The binder covers a mostly helical surface of a DUF86 domain-containing protein from Alphaproteobacteria, where a short loop lies beside charged side chains and a hydrophobic patch. The binder is an antibody Fv, numbered sequentially along each chain. All structures and outcomes here are computational predictions, untested by experiment.

Target: MADVRDTLDDLALLIARAEHSVTNRTFDELVANDEAYDALTYRLAMIGETCKKSPDEIKARHPHVPWREMATFRNFASHDYFGVDANLVWQAARSLGPVKAIMLEEIARME

Starting design: VH: EVQLVESGGGLVQPGGSLRLSCAASGFTFSSYVMSWVRQAPGKGLEWVSLISSNGTTYYADSVKGRFIISRDNSKNTLYLQMNSLRAEDTAVYYCARDDQDTDLDVWGQGTTVTVSS VL: DIQLTQSPSFLSASVGDRVTITCRASQGSFGALAWYQQKPGKAPKLLIYGAIDLASGVPSRFSGSGSGTEFKLTISSLQPEDFATYYCQQYNPPTPLTFGQGTRLEIK

Folding the sequences together gives this model.
Amino acid sequence: MADVRDTLDDLALLIARAEHSVTNRTFDELVANDEAYDALTYRLAMIGETCKKSPDEIKARHPHVPWREMATFRNFASHDYFGVDANLVWQAARSLGPVKAIMLEEIARME
Amino acid sequence: EVQLVESGGGLVQPGGSLRLSCAASGFTFSSYVMSWVRQAPGKGLEWVSLISSNGTTYYADSVKGRFIISRDNSKNTLYLQMNSLRAEDTAVYYCARDDQDTDLDVWGQGTTVTVSS
Amino acid sequence: DIQLTQSPSFLSASVGDRVTITCRASQGSFGALAWYQQKPGKAPKLLIYGAIDLASGVPSRFSGSGSGTEFKLTISSLQPEDFATYYCQQYNPPTPLTFGQGTRLEIK
């Protein structure tokens, strides 16, 4: 129970941080700032790892969430610039709001 | 062992109805998304419908409004009510466990539905 | 809507050959692609999930690769039991599940 709550809290926080990485910034501005880009890729990778820890029963309540795709975000942790498409990194960060809302809903169910 | 067993297939005339069942065993059924996937003779796989663990339903456009997916978690059973059947619905219908991490990881052996005059 | 197109649609090869089947998505994705094997008269069996991860009990001669719009299934040394039809599949809301049209692999 505590591990589940901590996992959901971590996921919601990581999503908020990833969203912040792309707030008030263009795609070109993100890619030109290697520290911001690396921070975003790390946050996405941790989102992927944290999704894998989420209980199956929560995932099964929300099959419209791209759990499978989010689990592959761990690949963004590699610094192989030839293997990571920056456009996909940008799009992933900008699409997480609905997932964050679901995580907050699941946290509220536990209170 | 994890098993899914479909039943209820048969021959039906166009416009008719048929109800498929899928009995699950060897896992916590209530914790999984479940899907129906069909395969027309000599053709590829086509997703039909899924139902979340808490009853939210999704349908392919080809069956929306005609098919109703449901589940009874107390009986570990998935259902597909098929109404207004058409010749194009002729297929083997598979029940599949839809794992949100590993995709369709358990399949039944299928039940055959034939829609023919 | 993501469409999945497999190539080739049909492949004939000898035992011991290395074979590769390609799946192309109409839109880029994060690599959450699955591969299934189906033998005649049998249900499909999951081989690969997440583009690269082997499902339980799948021989190591099977491997998956790719990202974005192009994904590949490779069999490093074809065995007689690998005669089957292979399907790729992707989950992409709001269209929950999409399958490729299939690749039929015949053993010479």

At the start, CDR-H1 and CDR-H2 meet the target between A60 and H64, CDR-H3 forms salt bridges with target K59 and R68, and the light chain reaches from target P63 to the hydrophobic patch. Each trial mutates the parent, meaning the best design so far, and is compared with it.

Trial 1 combines heavy-chain N54D in CDR-H2 with light-chain A32N in CDR-L1. The original asparagine rests against target R61, and the alanine against target R68 and E69. Predicted affinity increases, and both mutations enter the parent. The new residues keep the same neighbours, while the backbone hydrogen bond of light-chain F30 moves from target T72 to E69. An acid near arginine and an amide among charges both seem suitable, but their contributions cannot be separated.

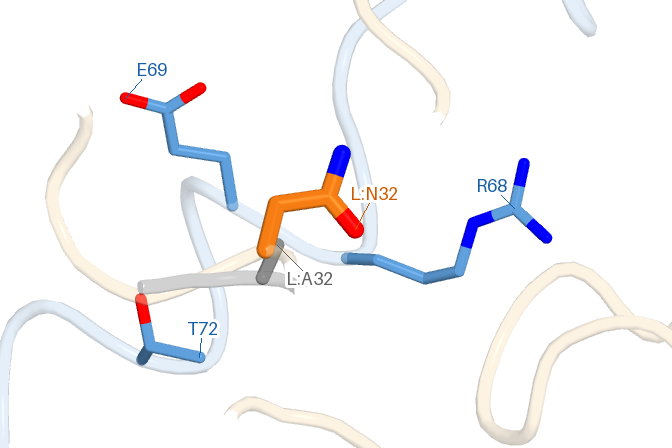
Light-chain A32N beside target R68, E69 and T72, with the old side chain gray, the new one orange and the target blue. Only one of the repeated predictions is pictured each time, with dashes for its possible hydrogen bonds; the text goes by what most predictions agree on, which may be fewer bonds.

Trial 2 makes heavy-chain S52F in CDR-H2, where the serine touches target P63. The mutation is predicted to be strongly deleterious, and the parent stands. No reliable binding pose emerges; there is probably too little room for a phenyl ring against this loop.

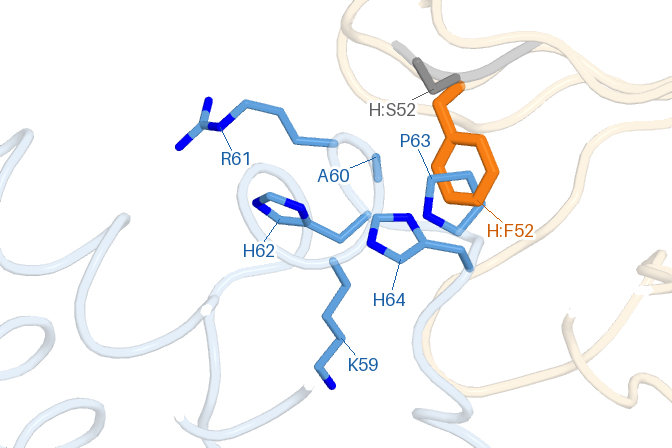
Heavy-chain S52F, overlaid on the parent's pose, with target K59 through H64.

Trial 3 tests light-chain F30H in CDR-L1. The phenylalanine lies against target E69, F73, F76, L88, V89 and A92, and its backbone hydrogen-bonds to that glutamate. Predicted affinity decreases. Histidine adds hydrogen bonds to target E69 and the target L88 backbone but loses target V89. Elsewhere, heavy-chain Y58 loses its bond to target H64. The added polar contacts apparently do not repay the loss of a hydrophobic ring in this patch.

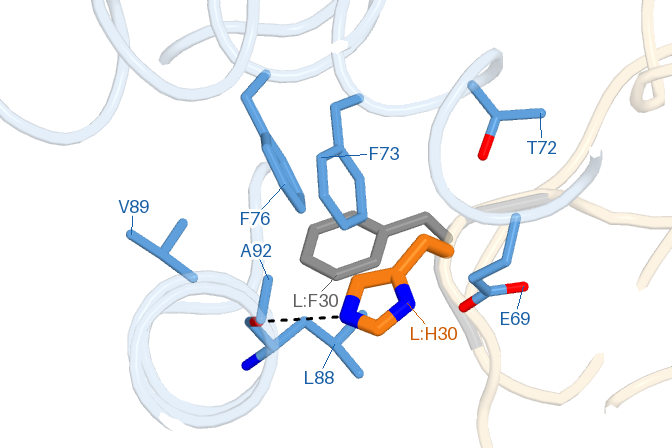
Light-chain F30H among target E69, F73, F76, L88, V89 and A92.

Trial 4 pairs heavy-chain D54N, a reversion next to target R61, with heavy-chain D98S in CDR-H3, where the aspartate forms a salt bridge with target R68. Predicted affinity falls sharply, and the Fv cannot be placed with confidence. Removing two acids that face arginines plausibly weakens charge pairing, though neither mutation is tested alone.

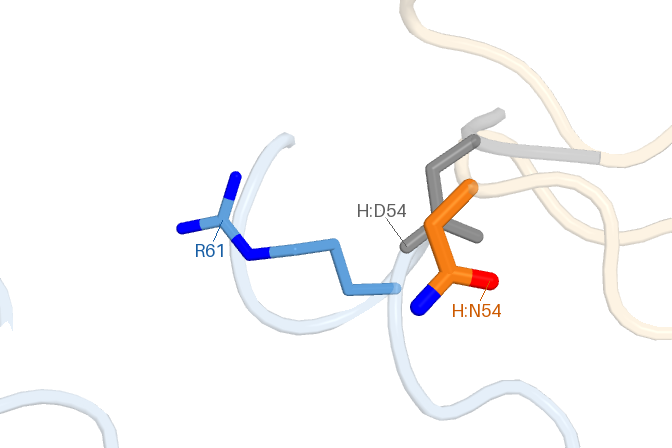
Heavy-chain D54N beside target R61.

In trial 5, heavy-chain S53G removes a CDR-H2 side chain that touches target A60 and hydrogen-bonds to its backbone. The change is predicted to be neutral, so the parent keeps serine. Glycine retains a separate hydrogen bond between the two backbones, which suggests that the main chain matters more here than the hydroxyl.

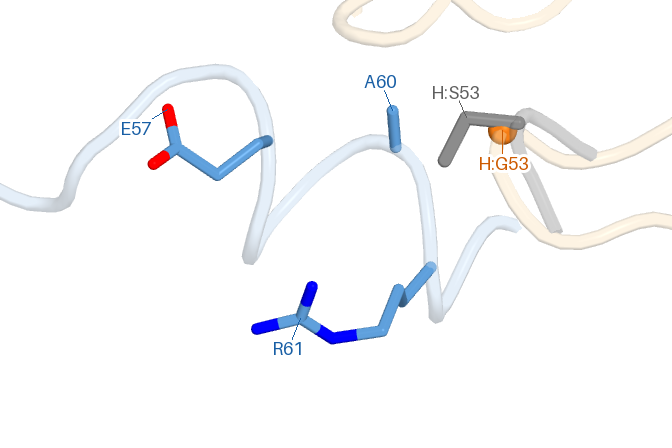
Heavy-chain S53G with target E57, A60 and R61.

Trial 6 introduces light-chain F30D, replacing the ring that sits among target F73, F76, L88, V89 and A92. A large decrease in predicted affinity follows, with no dependable pose. Aspartate would leave the hydrophobic patch poorly filled and bring a like charge near target E69, which may explain why it fares worse than histidine.

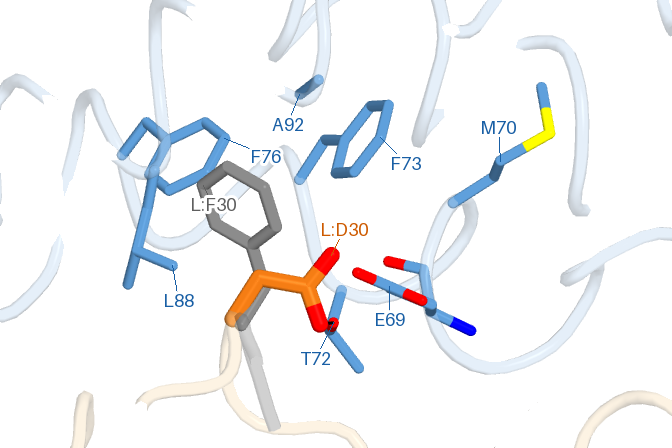
Light-chain F30D with target E69, F73, F76, L88 and A92.

Trial 7 makes light-chain P94L at a CDR-L3 proline with no persistent target contact. This is predicted to be highly deleterious. The binding geometry becomes uncertain, and direct contacts do not explain the loss. Because proline restricts the backbone, it may hold the loop in a useful shape.

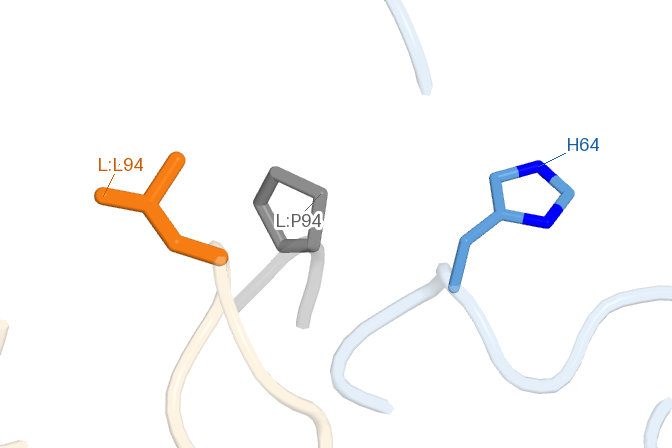
Light-chain P94L, overlaid on the parent's pose, near target H64.

Trial 8 joins heavy-chain S53R to light-chain N32V. The serine hydrogen-bonds to target A60, and the asparagine touches target R68 and E69. Predicted affinity drops steeply, leaving no trustworthy pose. Arginine could crowd the interface or repel target R61, and valine could suit its charged neighbours poorly; either or both may be responsible.

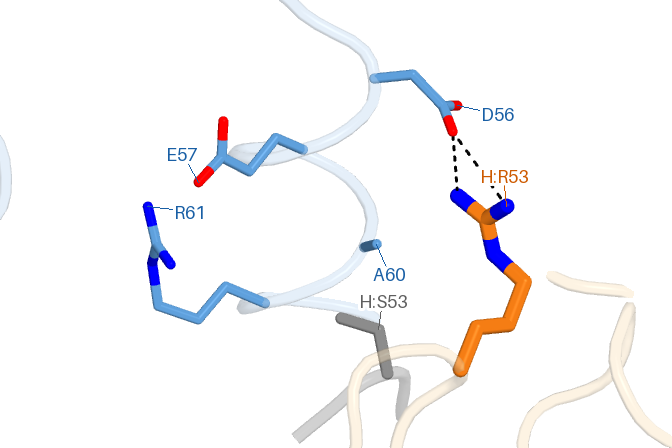
Heavy-chain S53R with target D56, E57, A60 and R61.

Trial 9 tests light-chain P93E in CDR-L3, where the proline leans on target H64 and P66. The mutation is predicted to be deleterious. Glutamate keeps target P66 and gains a salt bridge with target R68, while light-chain D53 gains one with target R74. However, the mutated residue leaves target H64, heavy-chain V33 leaves target P63, and heavy-chain S53 and Y58 each lose a hydrogen bond. The new charge pairs seem to come at the expense of the fit around the target loop.

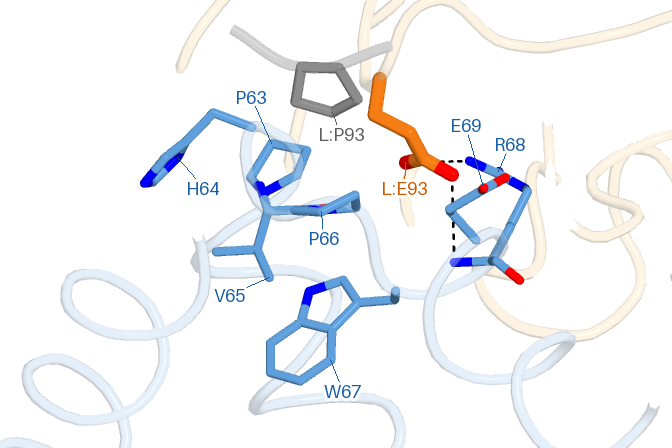
Light-chain P93E with target H64, P66 and R68.

Trial 10 changes CDR-L3 with light-chain Y91K and P93F. The tyrosine hydrogen-bonds to the target P63 backbone and touches target P63 and R68; the proline meets target H64 and P66. Together they greatly reduce predicted affinity, and the pose is unresolved. Lysine near target R68 may be repelled, and a bulky replacement for proline may distort the loop, but the effects are confounded.

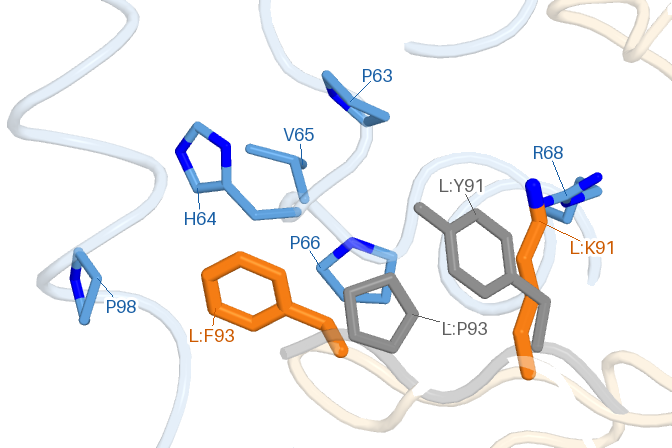
Light-chain Y91K and P93F, overlaid on the parent's pose, with target P63, H64, P66 and R68.

Trial 11 makes light-chain Y91M alone, replacing the same tyrosine beside target P63 and R68. Predicted affinity goes down, and the new contacts cannot be assigned reliably. Methionine has neither the ring nor the hydroxyl, so hydrophobic bulk alone appears insufficient.

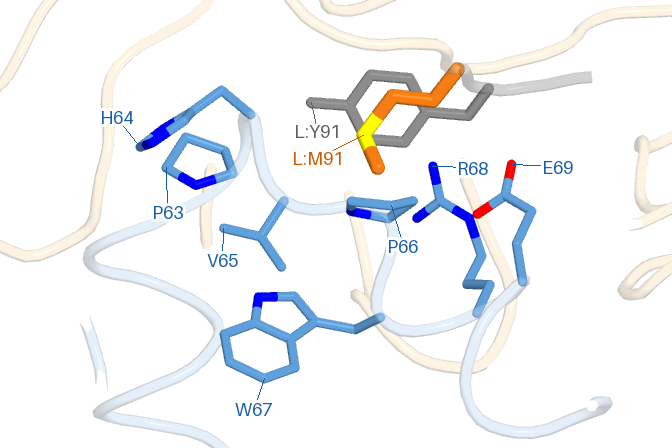
Light-chain Y91M with target P63 through E69.

In trial 12, heavy-chain Y58F alters a CDR-H2 tyrosine that lies against target P63 and H64 and hydrogen-bonds to the histidine. The mutation is predicted to be beneficial and joins the parent. Phenylalanine keeps both packing contacts without the hydrogen bond. The ring seems to be the useful part, and the hydroxyl may cost more to strip of water than its bond returns.

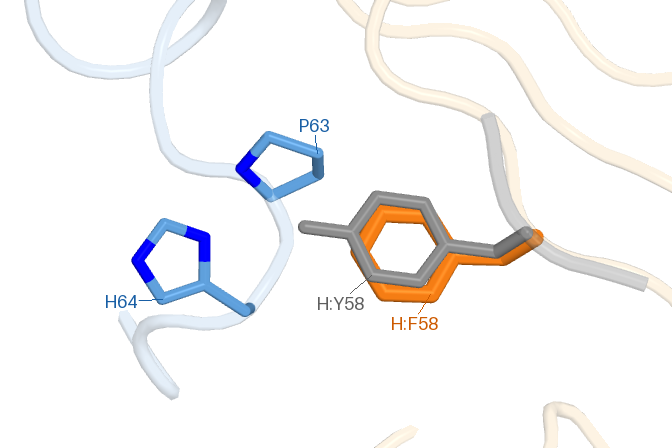
Heavy-chain Y58F beside target P63 and H64.

Trial 13 combines heavy-chain Q100E in CDR-H3 with light-chain N32S. The glutamine contacts target K59, P63 and W67; the asparagine touches target R68 and E69 and makes a backbone hydrogen bond to the latter. The pair is predicted to be strongly deleterious, with no clear binding pose. Another acid in an already acidic loop may be unfavorable, and serine may fill less space, but neither cause is isolated.

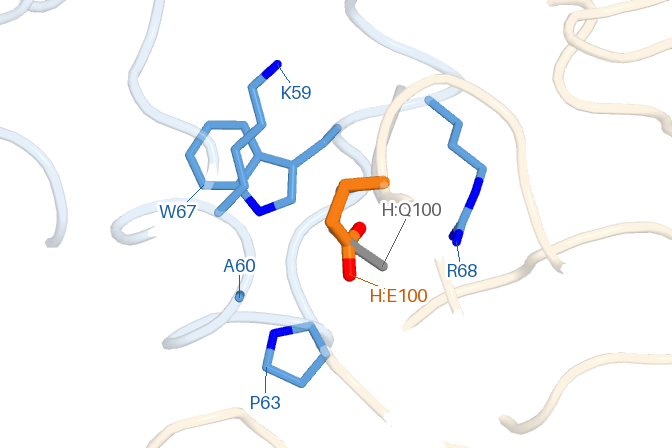
Heavy-chain Q100E with target K59, P63 and W67.

Trial 14 pairs light-chain Y91F and N92S. In this parent the tyrosine hydrogen-bonds to the target P63 backbone, while the asparagine only grazes target E69. Predicted affinity decreases. Phenylalanine rests on target P63 and H64 without the bond, serine makes no lasting contact, and light-chain I52 leaves target N75. A useful tyrosine hydroxyl would fit trials 10 and 11 too, although the serine may contribute here.

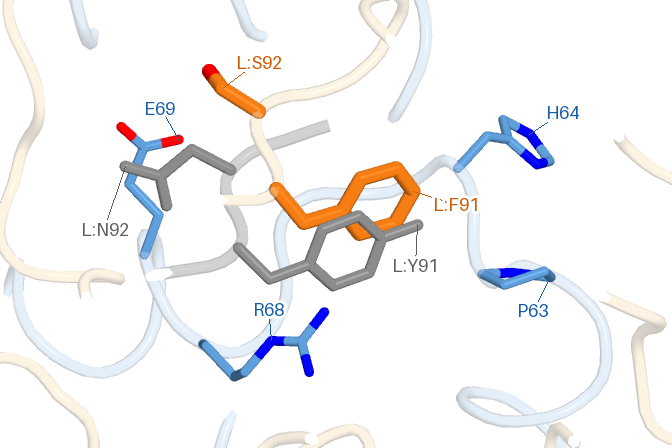
Light-chain Y91F and N92S with target P63, H64, R68 and E69.

Trial 15 introduces heavy-chain Q100W and light-chain P93W. The glutamine sits against target K59, P63 and W67, and the proline against target H64, V65 and P66. Predicted affinity is much lower, and no convincing complex forms in the model. One or both tryptophans may be too large for these close contacts.

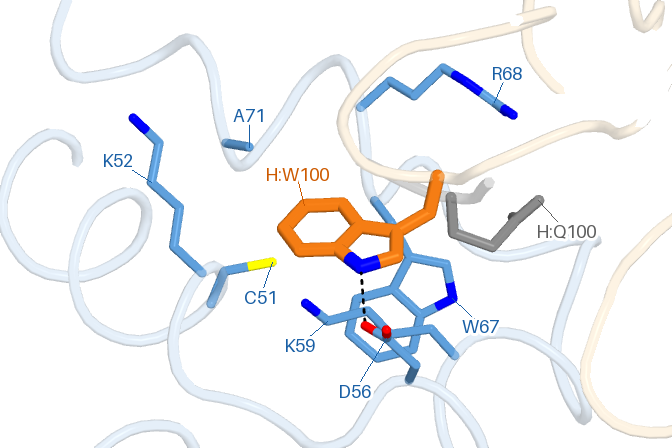
Heavy-chain Q100W with target D56, K59, W67 and R68.

Trial 16 makes heavy-chain D99E in CDR-H3. The aspartate lies near the like-charged target D56, and its backbone hydrogen-bonds to target R68. The result is a large loss of predicted affinity and an uncertain pose. Charge is unchanged, so the extra length may disturb the loop or bring the acids closer, though the contacts do not settle this.

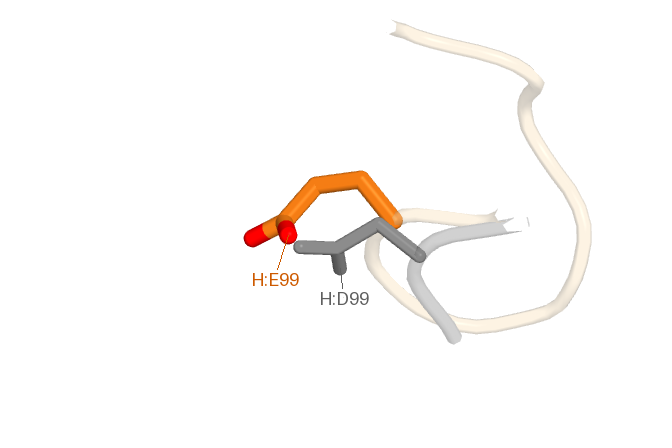
Heavy-chain D99E, overlaid on the parent's pose, with no target residue close enough to be drawn.

Trial 17 tests light-chain P96F at a CDR-L3 proline that makes no sustained contact with the target. Predicted affinity increases greatly, and the mutation is carried forward. The ring reaches target P63 and H64. Meanwhile, heavy-chain F58 loses contact with target H64, light-chain N32 with target R68, and light-chain I52 with target N75. New aromatic packing against the target loop probably outweighs those losses.

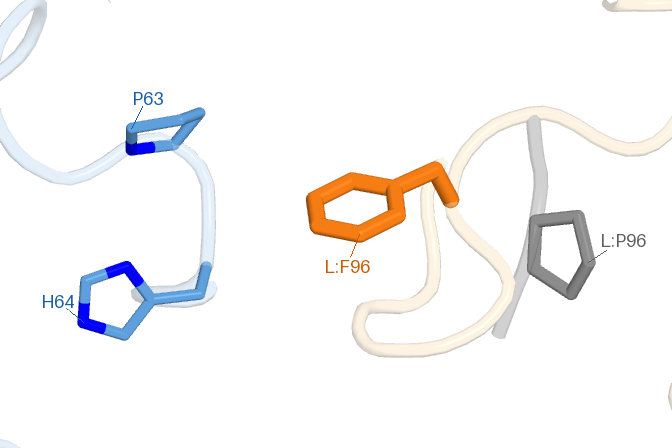
Light-chain P96F beside target P63 and H64.

The best design carries heavy-chain N54D and Y58F with light-chain A32N and P96F. Its predicted affinity is far higher than that of the start, and its interface is modelled with confidence.

Final design: VH: EVQLVESGGGLVQPGGSLRLSCAASGFTFSSYVMSWVRQAPGKGLEWVSLISSDGTTFYADSVKGRFIISRDNSKNTLYLQMNSLRAEDTAVYYCARDDQDTDLDVWGQGTTVTVSS VL: DIQLTQSPSFLSASVGDRVTITCRASQGSFGNLAWYQQKPGKAPKLLIYGAIDLASGVPSRFSGSGSGTEFKLTISSLQPEDFATYYCQQYNPPTFLTFGQGTRLEIK

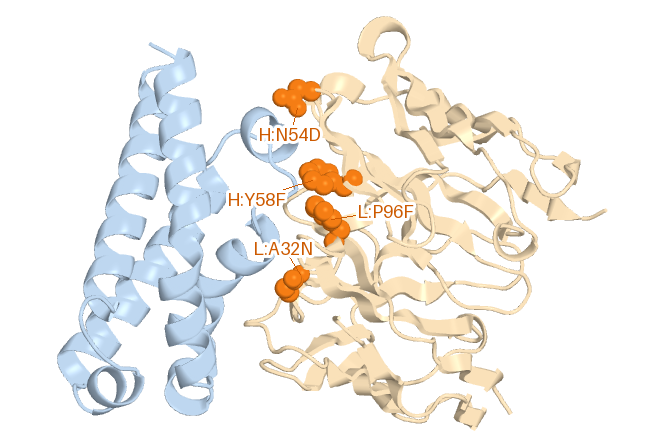
The final complex, with the target pale blue, the binder pale orange and side chains that differ from the start as orange spheres.

Against this target, the predictions favor hydrophobic packing in two places. Light-chain F30 covers the patch around target F73, F76, L88, V89 and A92, where histidine and especially aspartate do worse. Around target P63 and H64, they favor phenylalanine at heavy-chain 58 and light-chain 96, along with light-chain Y91, whose hydroxyl can bond to the target backbone.

The favored design also meets basic residues with acids: heavy-chain D98 and D103 at target R68, heavy-chain D101 at target K59, and heavy-chain D54 near target R61. These positions are not tested singly, and extra salt bridges or hydrogen bonds do not help when the surrounding fit suffers.

Finally, the predictions favor keeping heavy-chain 52 small, serine or glycine at heavy-chain 53, aspartate at heavy-chain 99, and proline at light-chain 93 and 94. Paired mutations suggest, less firmly, retaining heavy-chain Q100 and light-chain N32. They argue against polar groups in the hydrophobic patch and added bulk where the fit is already close, while a new ring can help where it reaches the target loop without crowding it.